Q: The target is the multifunctional methyltransferase subunit TRM112-like protein: MKLLTHNLLCSNVRGLRPGGGFPLRIQASDVCVRPVPFNAAFVARLVPRLRWAALLEAAESLGHPSELPPEPAPDYEGDETFLRRVHHVLLEVEVLEGFLQCPDSGRQFPISRGIPNMLLSEEEA

The starting minibinder is: DEEDEKIYEIIIKIMEKVFELVEGSIDDWKDAGSAILLFSGLILPFLEFSENFSEDFFERLRDVYDDQVKKLFEIAVEILDEDDDQ

Modelled complex:
Amino acid sequence: MKLLTHNLLCSNVRGLRPGGGFPLRIQASDVCVRPVPFNAAFVARLVPRLRWAALLEAAESLGHPSELPPEPAPDYEGDETFLRRVHHVLLEVEVLEGFLQCPDSGRQFPISRGIPNMLLSEEEA
Amino acid sequence: DEEDEKIYEIIIKIMEKVFELVEGSIDDWKDAGSAILLFSGLILPFLEFSENFSEDFFERLRDVYDDQVKKLFEIAVEILDEDDDQ
């Protein structure tokens, strides 16, 4: 699971408040880093759409503390070092094995071979 | 491993077809999130039978899954940028 994917995912357990079940807590048992071709334009357009605090927390929890600021600078688009760091954290760090946990219900969703399983039982759906 | 390759190609074609159906329905970030769960569901049955498939097979499936997710983000970003052009 890439952190770009994590930034989109929220818990699908019934009875949560609107906006609940986010961010999912990551409990990783296997993490890898794989190169991905850098695209500055894509990363620059993506930055304002990200849930930034959730990204920083997720990266820290994986033992990949980012050198990313608490918020993107106003001129971030011209800062290639910053864009490359965002690219690395979002797209090159992968959780292969572990769990995602709903912060509200405590429900765990396994990650296997980099794929999160967020299927619910009949009772949960 | 000729059989693994055939199964991989079938999964790719199904994922591409599902992507075509979903990309026309994306209006916001939640639609992209729902599509990600759908793509996960295509792969999950193969994880249940992991002894029958190589690690290379799963690595290739993960790569395609991640590519589809990235493409959904590209579409969602374009839709949100068009809304901001008002």

A: Every structure and every effect on binding described here comes from computation, not from measurement.

Q: What does F73M do to the starting design?

A: It is predicted to improve binding, and this design becomes the parent for further substitutions. On binder helix 3, Phe73 lies against the target's Leu4, Leu8 and Phe42. Methionine keeps only the leucines, while binder Tyr65 and Val69 gain contact with target Pro116 and Thr5, respectively. A more flexible hydrophobic side chain may let the helix settle more closely.

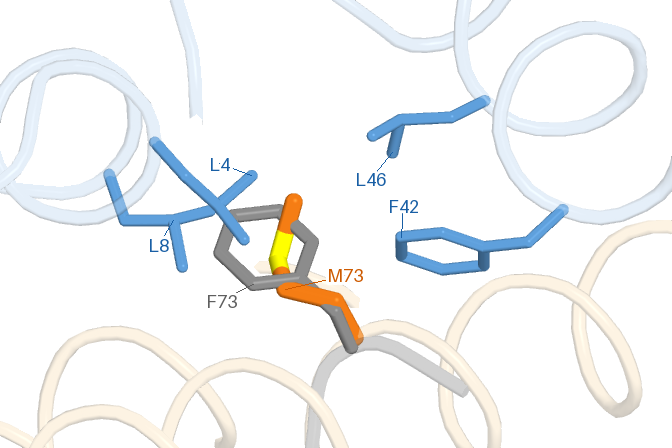
F73M beside target Leu4, Leu8, Phe42 and Leu46, with the old side chain gray, the new one orange and target residues blue. In every panel, a dashed line is a polar contact in that particular model; a bond that most other predictions lack is treated as absent in the text.

Q: How does L44T+F58E+V77I compare?

A: It is inferior by the score, so the parent stays. Binder Thr44, on helix 2, loses target Leu119, and its neighbors Ile43 and Leu47 lose contacts along the target's Ser112 to Ile115 stretch. Binder Glu58 still meets target Arg113, and Ile77 reaches more of the target than valine does. The losses may outweigh that gain, but no single substitution can be blamed.

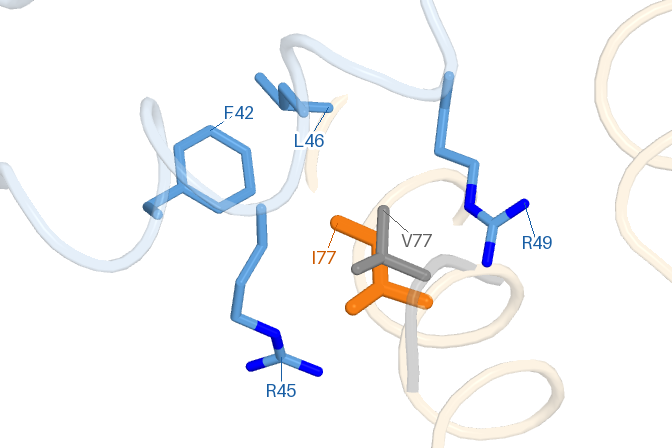
V77I beside target Phe42, Arg45, Leu46 and Arg49.

Q: What about D66N?

A: This design is expected to be a stronger binder and is the new parent. Asp66, on binder helix 3, sits close to the target's Glu94, and both are negative. Asparagine hydrogen-bonds to that glutamate and keeps the contact with target Lys2. The gain probably comes from turning a repulsion into an attraction with little change in size.

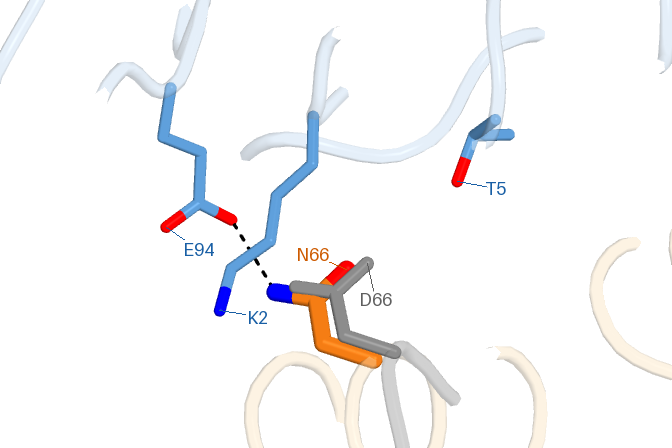
D66N with target Lys2, Thr5 and Glu94.

Q: And F58K+I75A?

A: The pair is predicted to impair binding greatly and is dropped. On binder helix 3, Phe58 rests against target Arg113, whereas lysine brings a like charge beside it. Binder Arg62 also loses its packing against target Glu94 and Leu96. Repulsion is a plausible cause, though I75A, with no steady target contact before or after, could affect the binder's own fold.

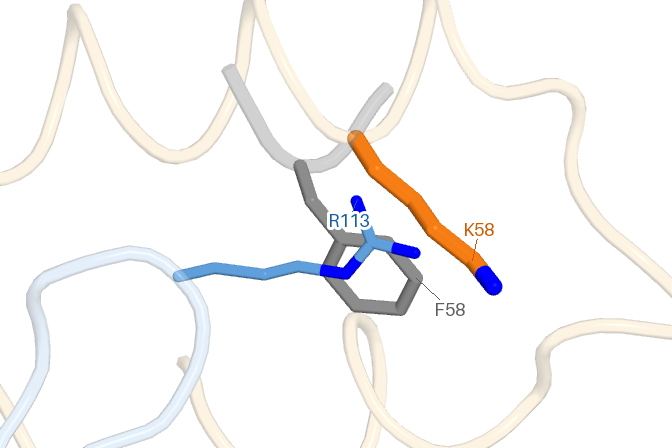
F58K next to target Arg113.

Q: What happens with L47N+Y65M+V77D?

A: By the model, the design is far less likely to bind, and it cannot be placed reliably on the target. In the parent, binder Leu47 and Tyr65 both cover target Ile115, while Val77 meets target Arg45 and Leu46. Putting polar groups into such greasy contacts may be costly, but the individual effects cannot be separated.

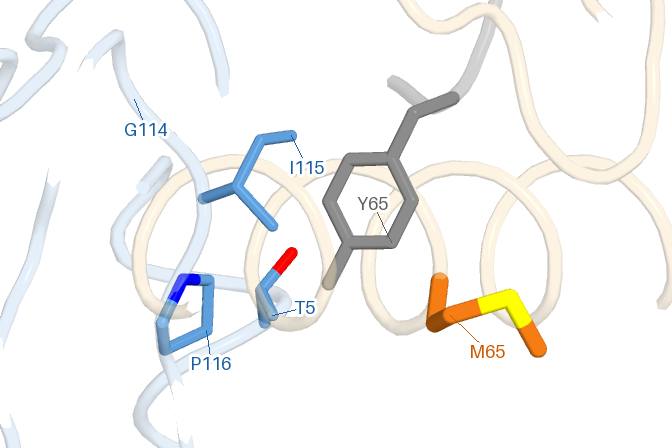
Y65M, laid onto the parent's pose, with target Thr5, Gly114, Ile115 and Pro116.

Q: How does D81E fare?

A: It is predicted to be harmless, about level with the parent, and is not carried forward. Asp81, near the end of binder helix 3, forms salt bridges with target Arg45 and Arg49. The longer glutamate gives up the latter and lies along the former while still pairing with it, apparently an even trade.

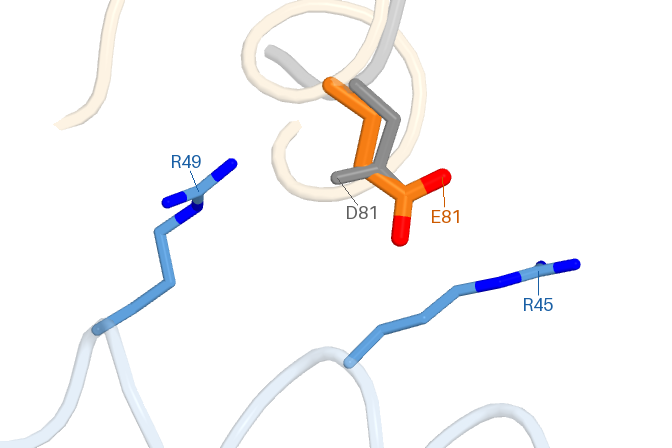
D81E with target Arg45 and Arg49.

Q: What is the effect of L47A?

A: A much weaker binder is expected. From binder helix 2, Leu47 spans the target's Ser112, Arg113 and Ile115, and alanine reaches only the arginine. A new hydrogen bond from binder Glu48 to target Asn117 does not make up the difference, suggesting that this site needs the nonpolar bulk of leucine.

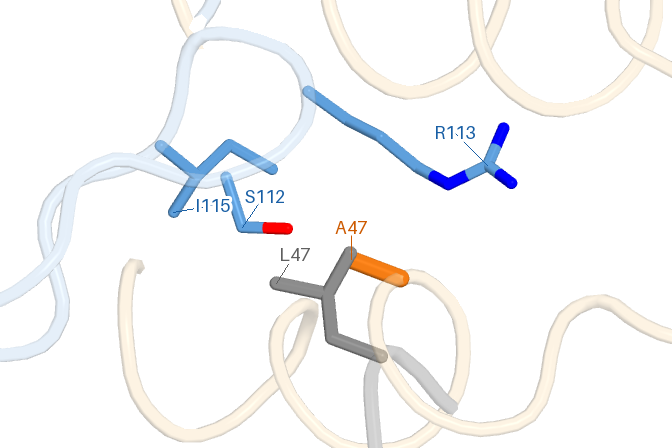
L47A beside target Ser112, Arg113 and Ile115.

Q: And L80Q?

A: It is predicted to be very harmful, leaving no trustworthy model of the complex. In the parent, Leu80 on binder helix 3 leans against target Arg49. Glutamine may suit the nonpolar part of that arginine less well, or may unsettle the binder itself; the contact alone does not explain so large a drop.

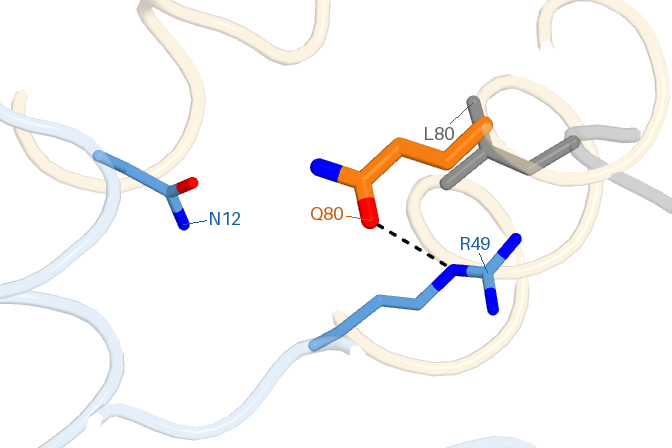
L80Q near target Asn12 and Arg49.

Q: What does L44M do?

A: It is predicted to impair binding. Binder Leu44 touches target Asn117 and Leu119; methionine keeps the asparagine but exchanges the leucine for target Ile115. Binder Ser40 gains a hydrogen bond to the backbone of target Pro116, yet the lost contact seems to matter more.

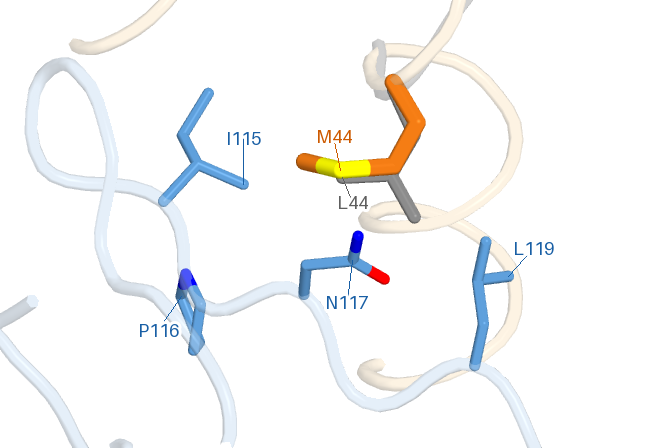
L44M among target Ile115, Pro116, Asn117 and Leu119.

Q: How about L47W+E74I?

A: The score puts this design below the parent. Binder Trp47 retains the target partners of leucine and adds a hydrogen bond to the backbone of target Ser112. On helix 3, binder Ile74 meets target Phe42, as glutamate does. These contacts do not account for the decline, and either substitution could be responsible.

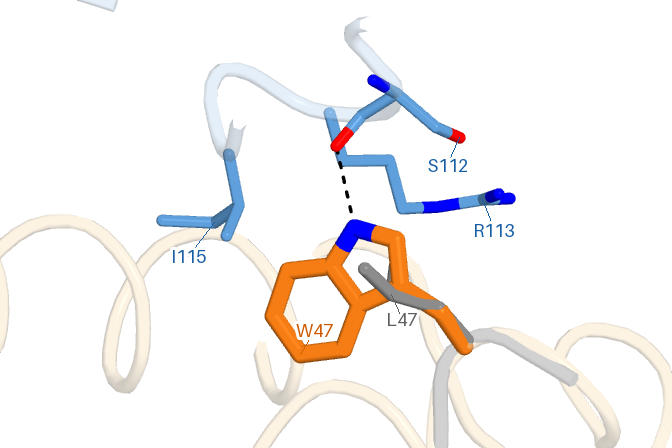
L47W with target Ser112, Arg113 and Ile115.

Q: What comes of L44F+D63L?

A: This design is expected to be a weaker binder. Binder Phe44 picks up target Pro110 and Ser112 but leaves Leu119. On helix 3, replacing binder Asp63 with leucine removes a salt bridge to target Arg34 and supplies no steady contact in return. Both losses may contribute.

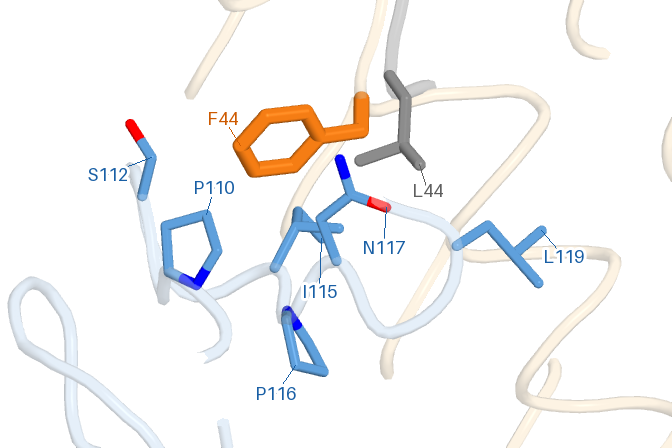
L44F amid target Pro110, Ser112, Ile115, Pro116, Asn117 and Leu119.

Q: And L44R?

A: It makes binding less likely, by the model. Binder Arg44 contacts target Leu120 in place of Asn117 and Leu119, and new contacts elsewhere do not compensate. Threonine, methionine, phenylalanine and arginine at this position all lose target Leu119, which suggests that the shape of leucine suits this loop.

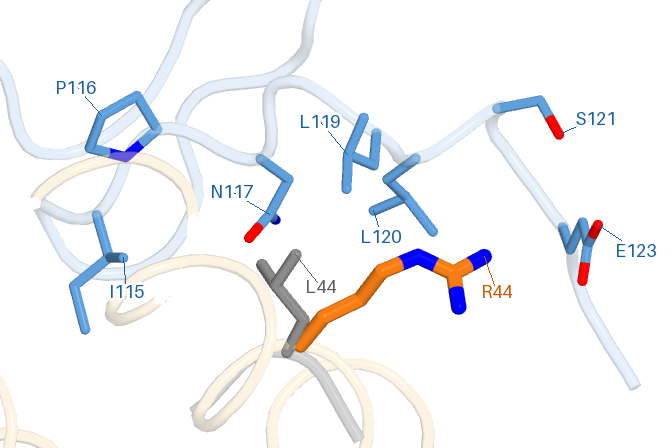
L44R beside target residues including Asn117, Leu119 and Leu120.

Q: How does E74Q+V77I+D81L turn out?

A: It is far inferior by the score, with no dependable bound arrangement. In the parent, these helix 3 positions face target Phe42, Arg45, Leu46 and Arg49. The design removes negative charge near the arginines, including the salt bridging of binder Asp81. That is a reasonable suspect, though it is not isolated here.

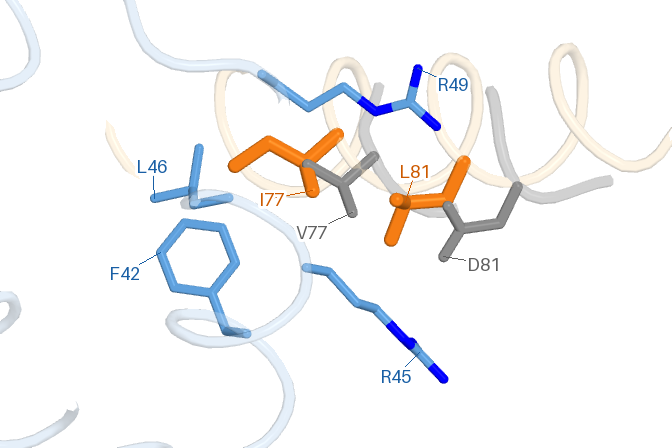
V77I and D81L, laid onto the parent's pose, with target Phe42, Arg45, Leu46 and Arg49.

Q: What does F58E do alone?

A: It is predicted to impair binding severely, and the binder's placement becomes uncertain. Glutamate could in principle pair with target Arg113, but designs with either charge at binder position 58 fare poorly. The flat ring of phenylalanine lying against the arginine may matter more than charge. Why the drop is milder in L44T+F58E+V77I is unclear.

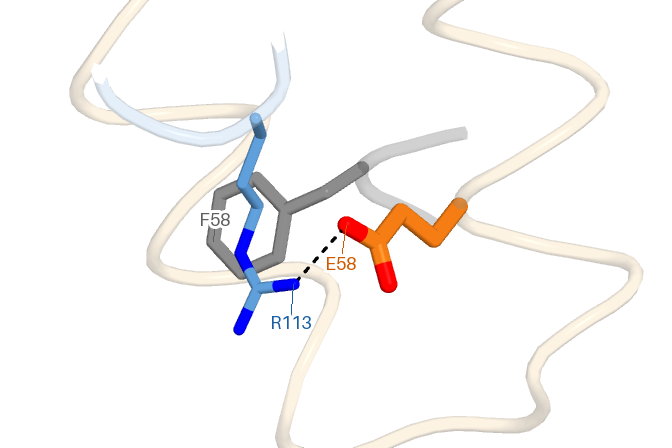
F58E next to target Arg113.

Q: And F58K+D84E?

A: This design is much less likely to bind, by the model, which finds no convincing complex. Binder Asp84 pairs with target Arg49 in the parent, and glutamate preserves that charge. Suspicion therefore falls on losing binder Phe58, in line with the other designs that replace it.

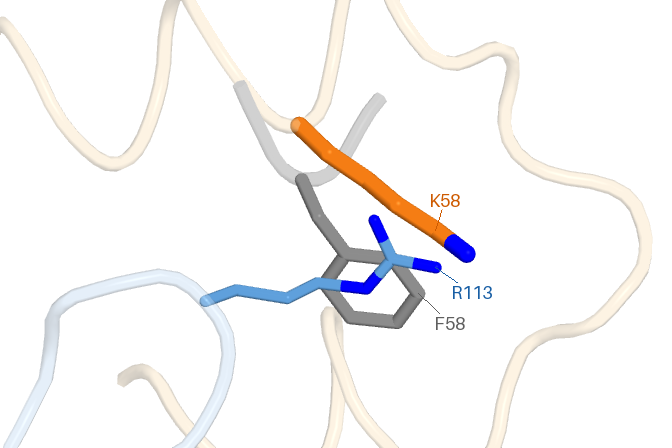
F58K shown with target Arg113.

Q: What about A32L+G33N?

A: It is superior by the score and becomes the parent. On binder helix 2, Ala32 has no steady target contact and Gly33 only grazes target Asn12. Now Leu32 brushes target Leu8, and Asn33 hydrogen-bonds to the backbone of target Cys10. Binder Lys70 gains target Leu91, while binder Trp29 loses target Leu8 and Leu46, and binder Leu80 loses target Arg49. The hydrogen bond may anchor the helix, but the credit belongs to the pair.

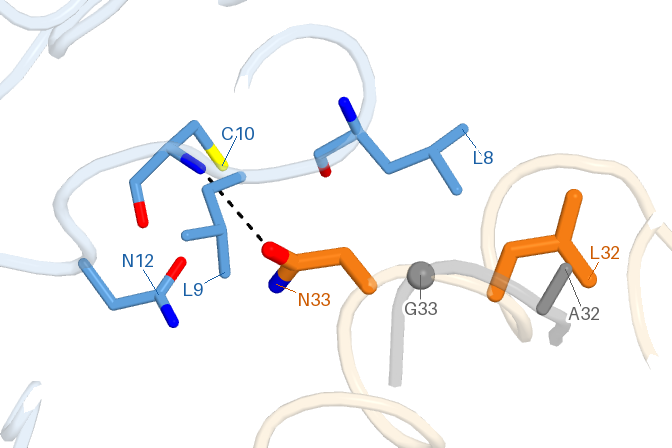
G33N and A32L with target Leu8, Leu9, Cys10 and Asn12.

Q: How does V77I+D81E+D84E compare with that parent?

A: The combination is predicted to be helpful and is carried forward. Binder Ile77 stays against target Arg45 and Leu46, though it gives up Phe42 and a backbone hydrogen bond to Arg45. Binder Glu81 pairs with target Arg45 instead of Arg49, which remains paired with binder Glu84. Binder Leu80 regains that arginine, and binder Met73 shifts from target Phe42 to Leu46. Giving each arginine its own acid may help, but D81E alone is neutral in an earlier parent, so no single substitution earns the credit.

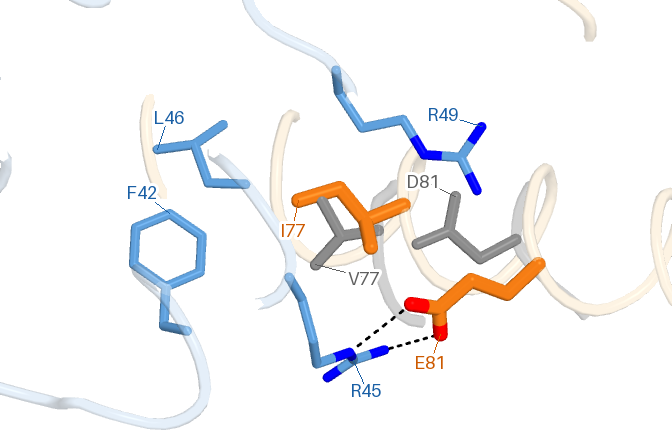
V77I and D81E beside target Phe42, Arg45, Leu46 and Arg49.

Q: What does L37I+R62V+M73F do?

A: It is expected to give a much weaker binder, so the parent stands. Arg62, on binder helix 3, forms a salt bridge with target Glu94 and lies across Leu96, Gly114 and Ile115; valine hardly reaches the target. The bridge from binder Glu59 to target Arg34 also disappears. Binder Ile37 adds target Leu9, and binder Phe73 spreads over target Leu4, Thr5, Leu8 and Phe42. Losing the long, charged arginine probably hurts, as may reversing the helpful F73M.

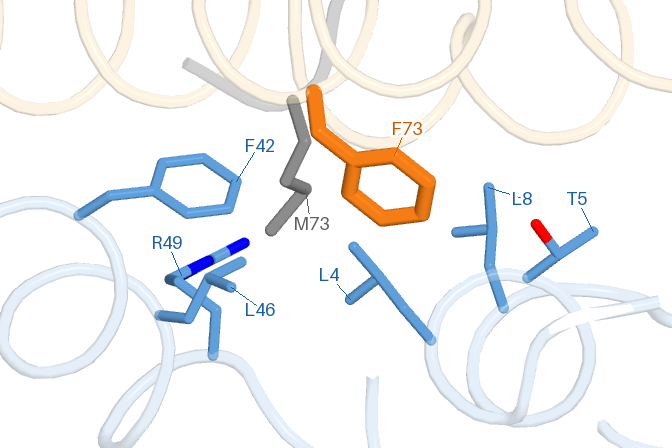
M73F among target Leu4, Thr5, Leu8, Phe42, Leu46 and Arg49.

Q: Which design is best overall?

A: The one carrying A32L+G33N+D66N+F73M+V77I+D81E+D84E. It is far superior to the start by the score, and its interface is predicted with confidence.

Its sequence is: DEEDEKIYEIIIKIMEKVFELVEGSIDDWKDLNSAILLFSGLILPFLEFSENFSEDFFERLRDVYNDQVKKLMEIAIEILEEDEDQ

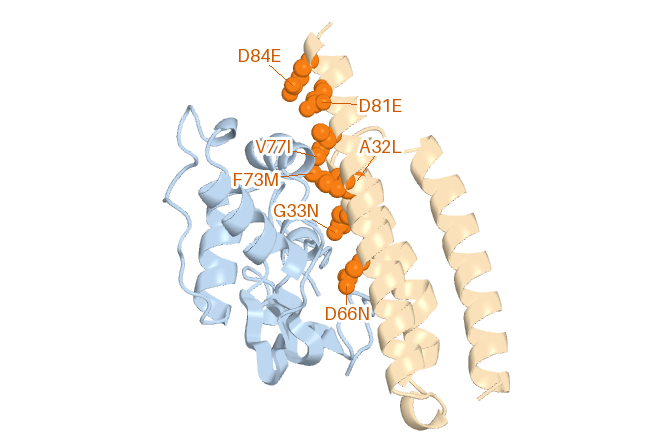
The final complex, with the target pale blue, the binder pale orange and side chains that differ from the start as orange spheres.

Q: What does this target want from a binder?

A: Along the target's Ser112 to Leu119 stretch, the predictions favor well-fitted hydrophobic side chains: binder Leu44, Leu47 and the aromatic Phe58, with Ile43 and Tyr65 alongside. Near target Leu8, they prefer flexible methionine to phenylalanine at binder position 73.

They also favor matched polar partners. Target Glu94 is served by binder Arg62 and a neutral Asn66, and target Arg34 by binder Glu59 and Asp63. Binder Asn33, introduced together with Leu32, bonds to the target backbone at Cys10. Target Arg45 and Arg49 take both nonpolar contact, from binder Ile77 and Leu80, and negative charge, from binder Glu81 and Glu84.

On the binder, the predictions argue against a charge at position 58, an acid at 66, a small side chain at 47, glutamine at 80 and replacing Leu44. Less certainly, since those substitutions come in groups, they disfavor removing Arg62 or the acids that face the target's arginines.